Designing a minibinder for an SRPBCC family protein

The target is an SRPBCC family protein from Pseudomonadota.

Target sequence: MTKPAIFVTIVNHLAADIAAEPDAVWADIIDTFAEARQWQADGYVIERIDEPAAVLSGYRMQLEQDGDAADRRIVHITERDDTERRLSLFVEFLSVPNDVLVYATYHAREAPGGVHYTIDCHTRMGIEPPAEGSRTAVATAIDGLKSHFEAHLTGYLERVKARLEPA

Starting binder: MDELEDMLDFRKNFKGVLPSDEDIRNANDDELREIVKLLIHMSAFQEPVPVEDEVVEELVKEAKKWVKEELS

Predicted complex (target, then binder):
Amino acid sequence: MTKPAIFVTIVNHLAADIAAEPDAVWADIIDTFAEARQWQADGYVIERIDEPAAVLSGYRMQLEQDGDAADRRIVHITERDDTERRLSLFVEFLSVPNDVLVYATYHAREAPGGVHYTIDCHTRMGIEPPAEGSRTAVATAIDGLKSHFEAHLTGYLERVKARLEPA
Amino acid sequence: MDELEDMLDFRKNFKGVLPSDEDIRNANDDELREIVKLLIHMSAFQEPVPVEDEVVEELVKEAKKWVKEELS
Repeated sequence: MTKPAIFVTIVNHLAADIAAEPDAVWADIIDTFAEARQWQADGYVIERIDEPAAVLSGYRMQLEQDGDAADRRIVHITERDDTERRLSLFVEFLSVPNDVLVYATYHAREAPGGVHYTIDCHTRMGIEPPAEGSRTAVATAIDGLKSHFEAHLTGYLERVKARLEPA
Repeated sequence: MDELEDMLDFRKNFKGVLPSDEDIRNANDDELREIVKLLIHMSAFQEPVPVEDEVVEELVKEAKKWVKEELS
């Protein structure tokens, strides 16, 4: 018997002040996460989900390597508020064995000098239980994943600043 | 930078899906480029990361060094 996975939720809250027009930041959020344009540039095939009962749209995304779908996800847009410039996603990962789910909200708030851009992200995933099995060992594993995700999300925010702020 | 080592360590969260040590050791250059691209996307799966040729080639060089130094 393989050891049962334990399920944890990793929470990340990030913010950056972007010296750009609110509509420019909002358009970038929409292009990235609602339209998946940057995913397409990275080699993903995007298939729009348009269902009569759905209030908001979504998409399937997949990356093929050697004729196989190496990374398949379903992205649900769970909130889109163009007035408040807030977008929320629910993502199901289909190509991993550990039931990864991501809930994220991207919010571009007007602020003096531009935009206060916040990301709130919850990642639920199965992990292999730490060898010790203690609460401390589990907390350490969660902190490691949190630090890993924070580093990558911070890198994303720096790329947004580089893309949108004047040189 | 230690970005490759972080990706290789993070890979362990996806046993059976992401390439193994053996897959990396035995990869030719084209296979290793594809492995590196997948590692980038799965390590930073909450947001897209541009997969530029220069970044991929640098990580391929680092991966070859890692194989020689850590898996030998």

All structures and outcomes here are computed, so every statement about binding is a prediction rather than a measurement.

1. Problem: What does Phe10Arg do in the binder's first helix? Solution: It is expected to reduce affinity sharply. Phe10 rests against the target's Leu145, His148 and Phe149, whereas the arginine mutant cannot be placed on the target with any confidence. This largely nonpolar patch probably suits an aromatic ring much better than a flexible, charged chain. Phe10 stays.

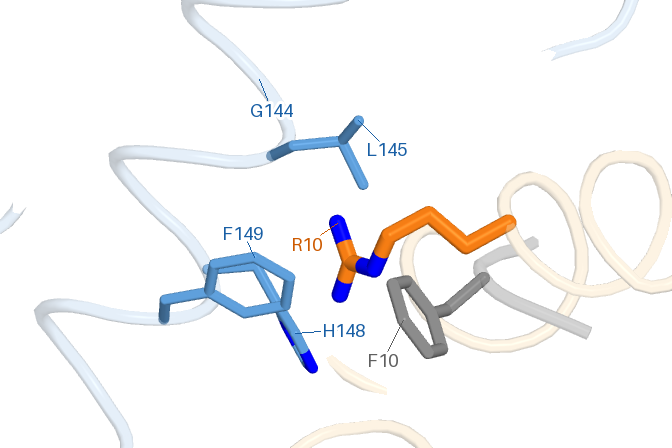
Phe10Arg beside the target's Leu145, His148 and Phe149, with the old side chain in gray, the new one in orange and target residues in blue. These views use one predicted model apiece and draw its polar contacts as dashes; some don't hold up in repeat predictions, and the text doesn't count them.

2. Problem: How does Glu47Gln fare in the loop after the binder's third helix? Solution: The modelled interaction gets stronger. Like glutamate, glutamine lies against the target's Phe33, Leu153 and Tyr156, but it also forms a hydrogen bond to the backbone of His152. A neutral amide is probably easier to bury here, and it can donate hydrogen bonds, which a carboxylate cannot. Elsewhere, the binder's Asp6 gains hydrogen bonds to the target's His148 and His152, while some packing by binder residues 44 to 46 is lost. This becomes the best design so far.

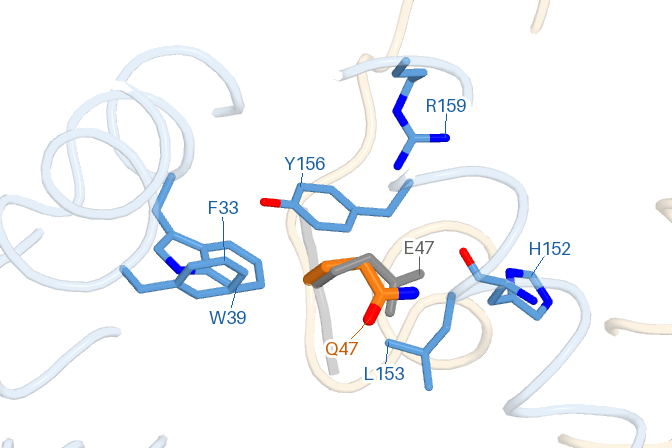
Glu47Gln among the target's Phe33, His152, Leu153 and Tyr156.

3. Problem: What follows from His41Tyr in the binder's third helix? Solution: The mutant falls far behind in the prediction. His41 sits against the target's Asp42 and Tyr44, but with tyrosine no reliable bound arrangement emerges. The longer side chain may not fit where the compact imidazole does. His41 is kept.

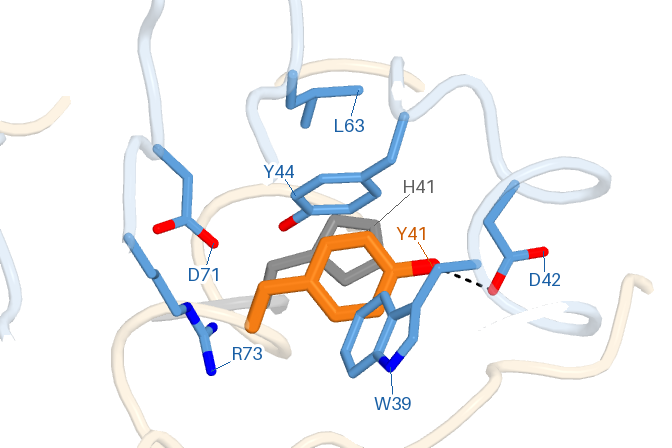
His41Tyr near the target's Trp39, Asp42 and Tyr44.

4. Problem: What is the effect of Asn13Asp in the binder's first helix? Solution: It ranks far lower. Asn13 makes a backbone hydrogen bond to the target's Asn98, while the aspartate mutant yields no trustworthy complex. The two side chains are almost the same shape, so the likely cause is negative charge near the target's nonpolar Met125 and Leu145. The change is dropped.

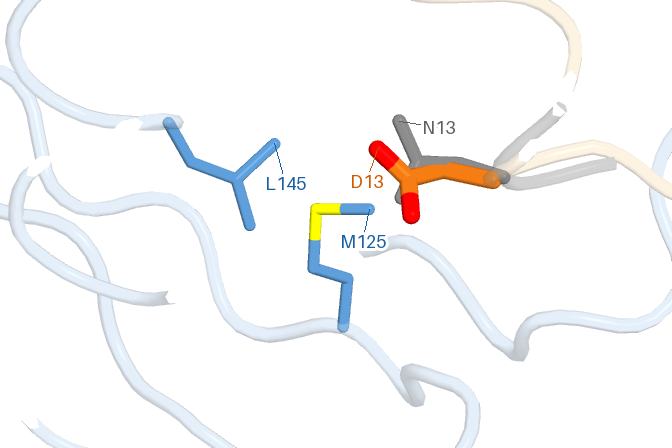
Asn13Asp with the target's Met125 and Leu145.

5. Problem: How does the binder's loop respond to Pro48Gln? Solution: The modelled interaction gets weaker. Proline nestles against the target's Thr32, Gln38 and Trp39, and its backbone forms a hydrogen bond to Arg159. Glutamine trades all of this for packing on Phe33 and a hydrogen bond to Arg73, and contacts shift elsewhere too. Proline's rigid ring probably helps hold the loop in position, and it is retained.

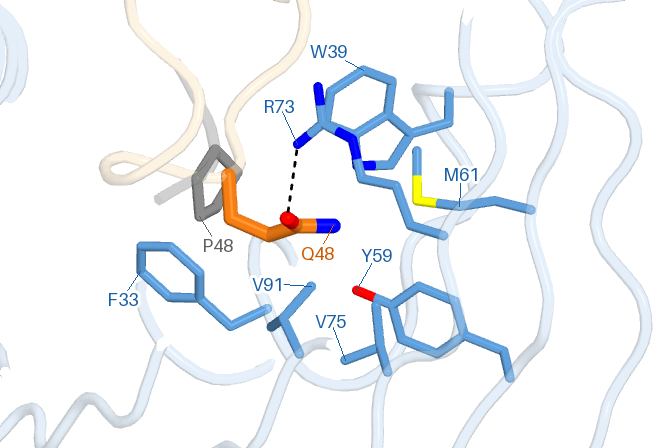
Pro48Gln near the target's Phe33, Trp39 and Arg73, with the old binder laid onto the new pose.

6. Problem: What happens with Glu34Gln in the binder's third helix? Solution: Predicted affinity is essentially unchanged. Both residues form a backbone hydrogen bond to the target's Gln65. Glutamate's side chain also bonds to Gln65, whereas glutamine leans against it and bonds to Asp66. One polar contact seems to substitute for another, suggesting that the negative charge is dispensable. The best design so far keeps Glu34.

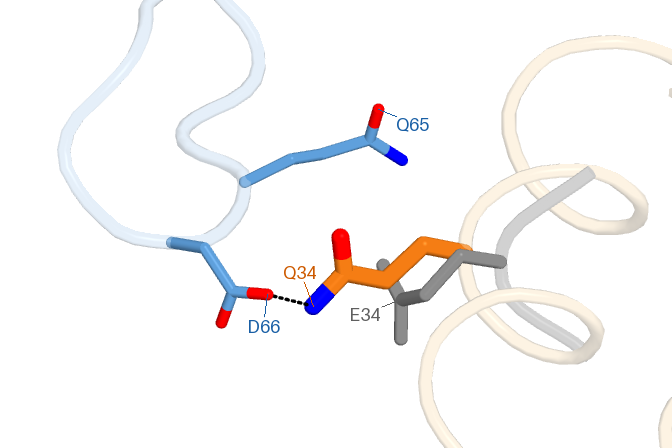
Glu34Gln beside the target's Gln65 and Asp66.

7. Problem: Where does Leu38Thr, one turn along the same helix, leave the design? Solution: It comes out behind in the prediction. Leucine only grazes the target's Leu63, Gln65, Ala70 and Asp71. Threonine gains a hydrogen bond to Gln65, but the binder's Glu34 loses its side-chain bond to that residue. The exchange may bring little, and threonine, branched close to the backbone, is generally less suited to a helix. Leu38 remains.

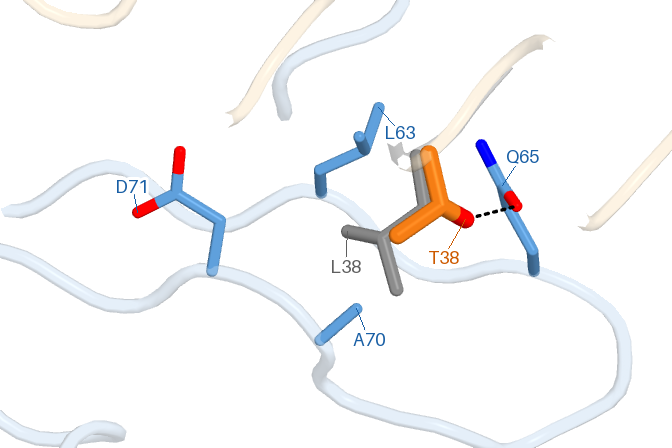
Leu38Thr facing the target's Leu63, Gln65, Ala70 and Asp71.

8. Problem: What does Val17Ala do in the loop after the binder's first helix? Solution: It is expected to enhance affinity. Alanine touches the target's Val96 and Pro97 just as valine does, so the contacts do not explain the gain. A smaller side chain may let the two loops settle together more comfortably. Ala17 joins Gln47 in the best design so far.

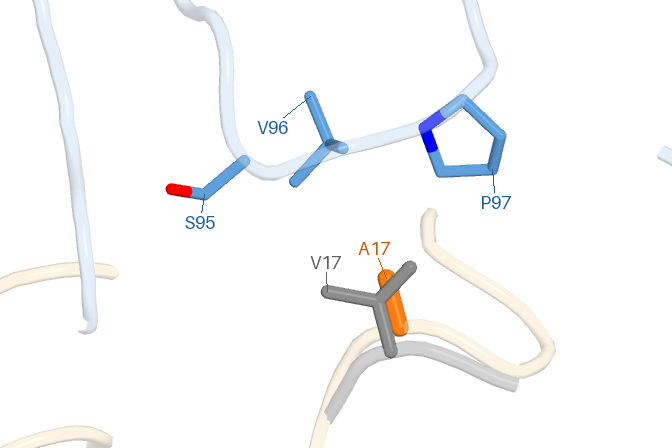
Val17Ala against the target's Ser95, Val96 and Pro97.

9. Problem: How does Asn13Phe fare in the binder's first helix? Solution: It ranks about level with the best design so far. The backbone hydrogen bond to the target's Asn98 survives, and the ring adds packing on Leu145. Elsewhere, the binder's Val51 picks up the target's Asp42, while the binder's Gln47 loses its bond to the target's His152. Gains and losses may cancel. There is evidently room for a ring, but this change is not carried forward.

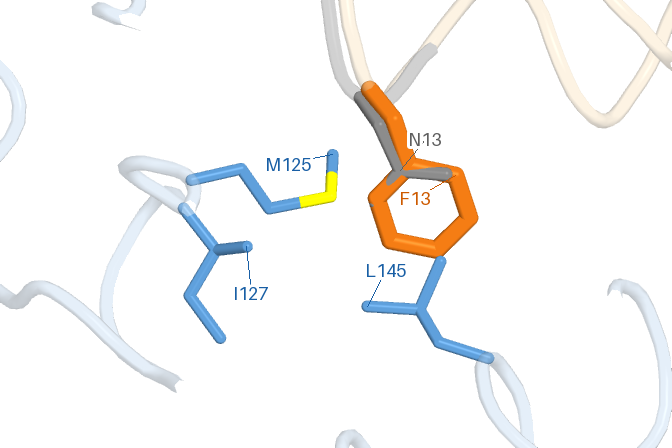
Asn13Phe near the target's Met125, Ile127 and Leu145.

10. Problem: What comes of Phe14Leu, just past the binder's first helix? Solution: Predicted affinity drops. Phenylalanine spans the target's Val96, Asn98 and Met125, while leucine reaches only Val96. Being hydrophobic is apparently not enough here, and the broad, flat ring seems needed to cover the surface. Phe14 stays.

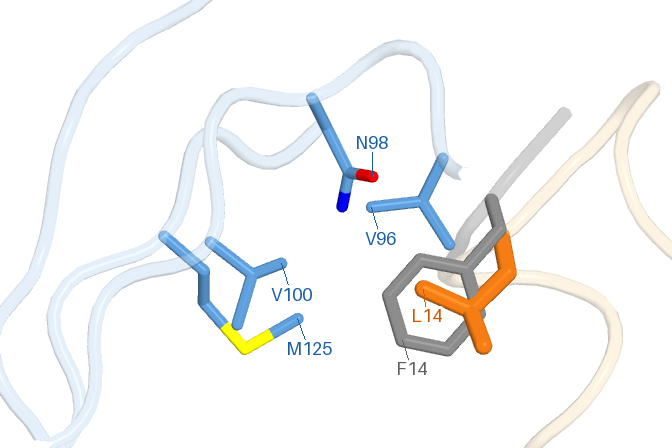
Phe14Leu among the target's Val96, Asn98, Val100 and Met125.

11. Problem: What is the effect of Pro48Tyr in the binder's loop? Solution: The modelled interaction gets much weaker. Tyrosine keeps proline's packing on the target's Thr32, Gln38 and Trp39, and adds packing and a hydrogen bond with Asp42. However, the backbone bond to Arg159 disappears, and the binder's Gln47 comes away from the target's Phe33. The new contacts probably cannot compensate for a disturbed loop, and the change is discarded.

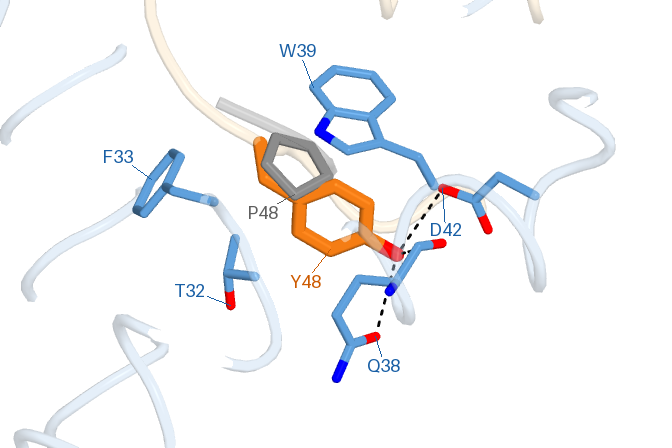
Pro48Tyr beside the target's Thr32, Gln38, Trp39 and Asp42.

12. Problem: And what about Pro48Leu at the same binder position? Solution: This mutant ranks far lower. Leucine lies against the target's Phe33, Trp39 and Arg73, and its backbone bonds to Trp39 instead of Arg159. The binder's Gln47 loses the target's Phe33 and Leu153, and the binder's Pro50 loses the target's Arg159. Polar, aromatic and aliphatic replacements all give up the backbone bond to Arg159, which suggests that proline matters for the shape it gives the loop. Pro48 is kept.

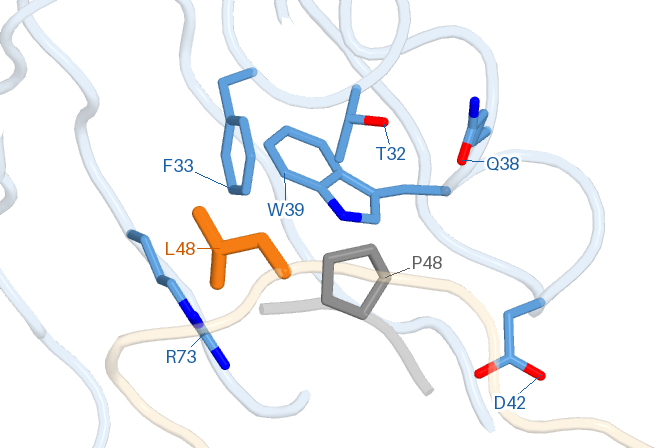
Pro48Leu near the target's Phe33, Trp39 and Arg73.

13. Problem: What does Asn13His do in the binder's first helix? Solution: It comes out ahead in the prediction. Histidine preserves the backbone hydrogen bond to the target's Asn98 and adds packing on Leu145, although the binder's Gln46 loses touch with the target's Cys121 and Thr123. Phenylalanine makes the same local contacts without a gain, so these alone do not explain the result. A smaller, polar, mostly uncharged ring may suit this spot better. His13 enters the best design so far.

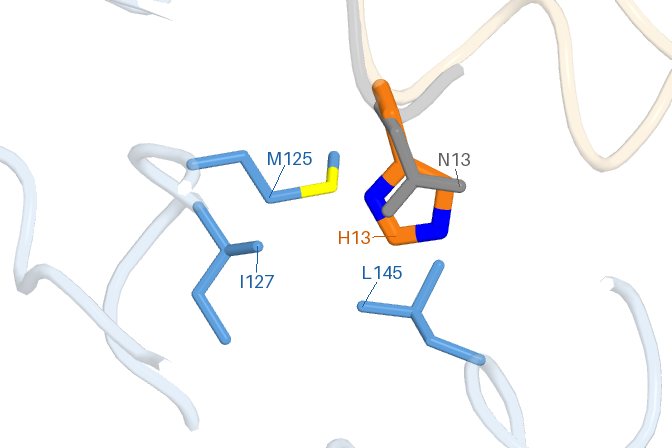
Asn13His near the target's Met125, Ile127 and Leu145.

14. Problem: How does Val55Glu in the binder's fourth helix affect the complex? Solution: A large loss of affinity is predicted. Neither side chain makes a lasting contact with the target. Elsewhere, the binder's Phe14 slips off the target's Met125 while the binder's Gln46 gains contacts, which offers no clear explanation. Valine may support the binder's own fold in a way that a charged residue cannot. Val55 remains.

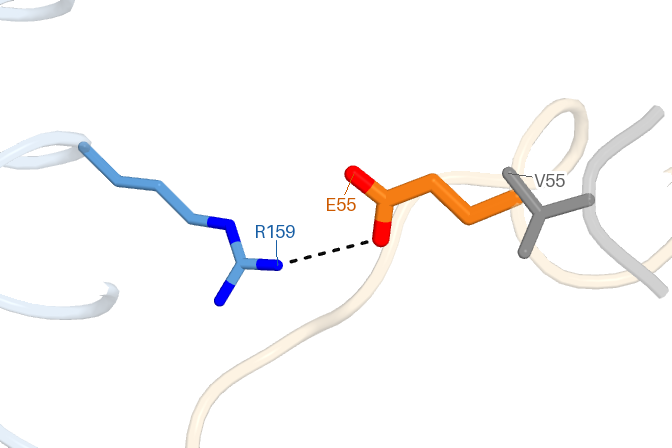
Val55Glu with the target's Arg159.

15. Problem: What follows from Lys65Glu, further along the binder's fourth helix? Solution: The ranking hardly moves. Neither residue engages the target, and the only new contact is a backbone hydrogen bond from the binder's Ser43 to the target's His152. This position probably faces solvent, where either charge is acceptable. Lys65 is left in place.

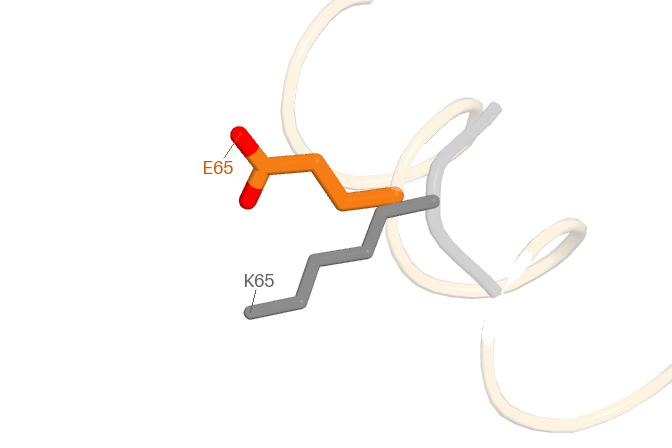
Lys65Glu, with no target residue close enough to be drawn.

16. Problem: How does Glu34Lys fare in the binder's third helix? Solution: It lands far behind in the prediction. Lysine keeps the backbone bond and packing with the target's Gln65, and even forms a salt bridge with Asp66. Yet the binder's Phe14 loses the target's Asn98 and Met125. The local contacts do not account for the drop. Since neutral glutamine is tolerated, the positive charge or longer chain may shift how the binder sits. Glu34 is retained.

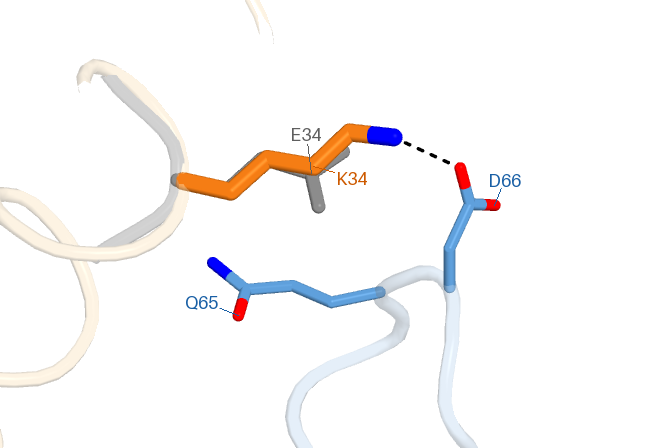
Glu34Lys beside the target's Gln65 and Asp66.

17. Problem: What happens with Ala17Met in the loop after the binder's first helix? Solution: It is expected to reduce affinity greatly. In the best design so far, alanine touches only the target's Val96, and methionine extends this to Ser95 and Pro97. However, the binder's Phe14 loses the target's Asn98 and Met125, and the binder's Asp6 loses its bond to the target's His148. The extra bulk may push this end of the binder away, consistent with alanine also outranking valine. Ala17 stays.

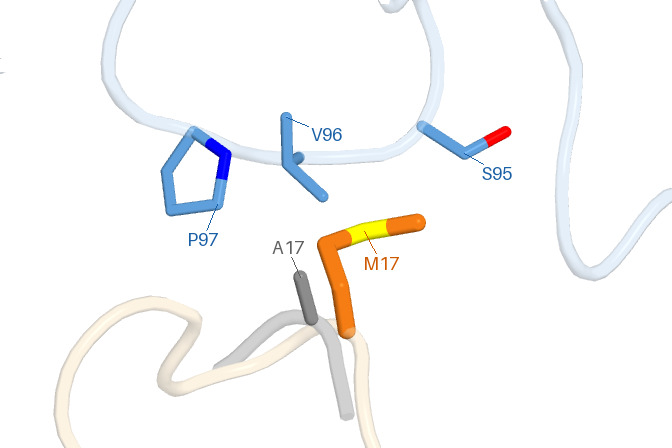
Ala17Met against the target's Ser95, Val96 and Pro97.

The best design overall carries Asn13His + Val17Ala + Glu47Gln. It ranks far higher than the starting binder, and its interface is predicted with confidence.

Final binder: MDELEDMLDFRKHFKGALPSDEDIRNANDDELREIVKLLIHMSAFQQPVPVEDEVVEELVKEAKKWVKEELS

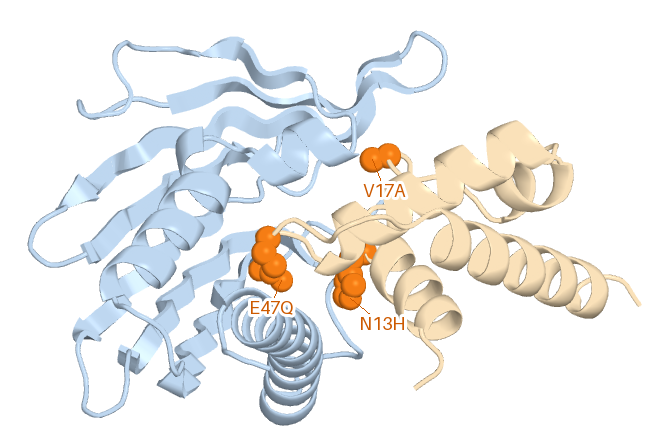
The whole final complex, with the target in pale blue, the binder in pale orange and side chains that differ from the start as orange spheres.

So what does this target want from a binder? Around the binder's first helix, the predictions favor aromatic rings at positions 10 and 14: Phe10 for the target's Leu145, His148 and Phe149, and Phe14 for its Val96, Asn98 and Met125. Histidine does best among the residues tried at binder position 13, and a small alanine at 17.

In the loop after the third helix, they favor a neutral amide at binder position 47, against the target's Phe33, Leu153 and Tyr156, and proline at 48, beside the target's Trp39 and Arg159. The binder's Phe45 also packs into a hydrophobic patch formed by the target's Phe93, Val100, Val102 and Phe149, though no mutant tests it. In the third helix itself, the preferred binder residues are His41, Leu38 and either glutamate or glutamine at 34.

The predictions argue against arginine at binder position 10, aspartate at 13, bulk at 17, lysine at 34, tyrosine at 41 and replacing Pro48. They also disfavor glutamate at 55, even though it makes no steady contact with the target. Across these mutants, an added hydrogen bond or salt bridge often fails to raise predicted affinity when existing contacts are lost along with it.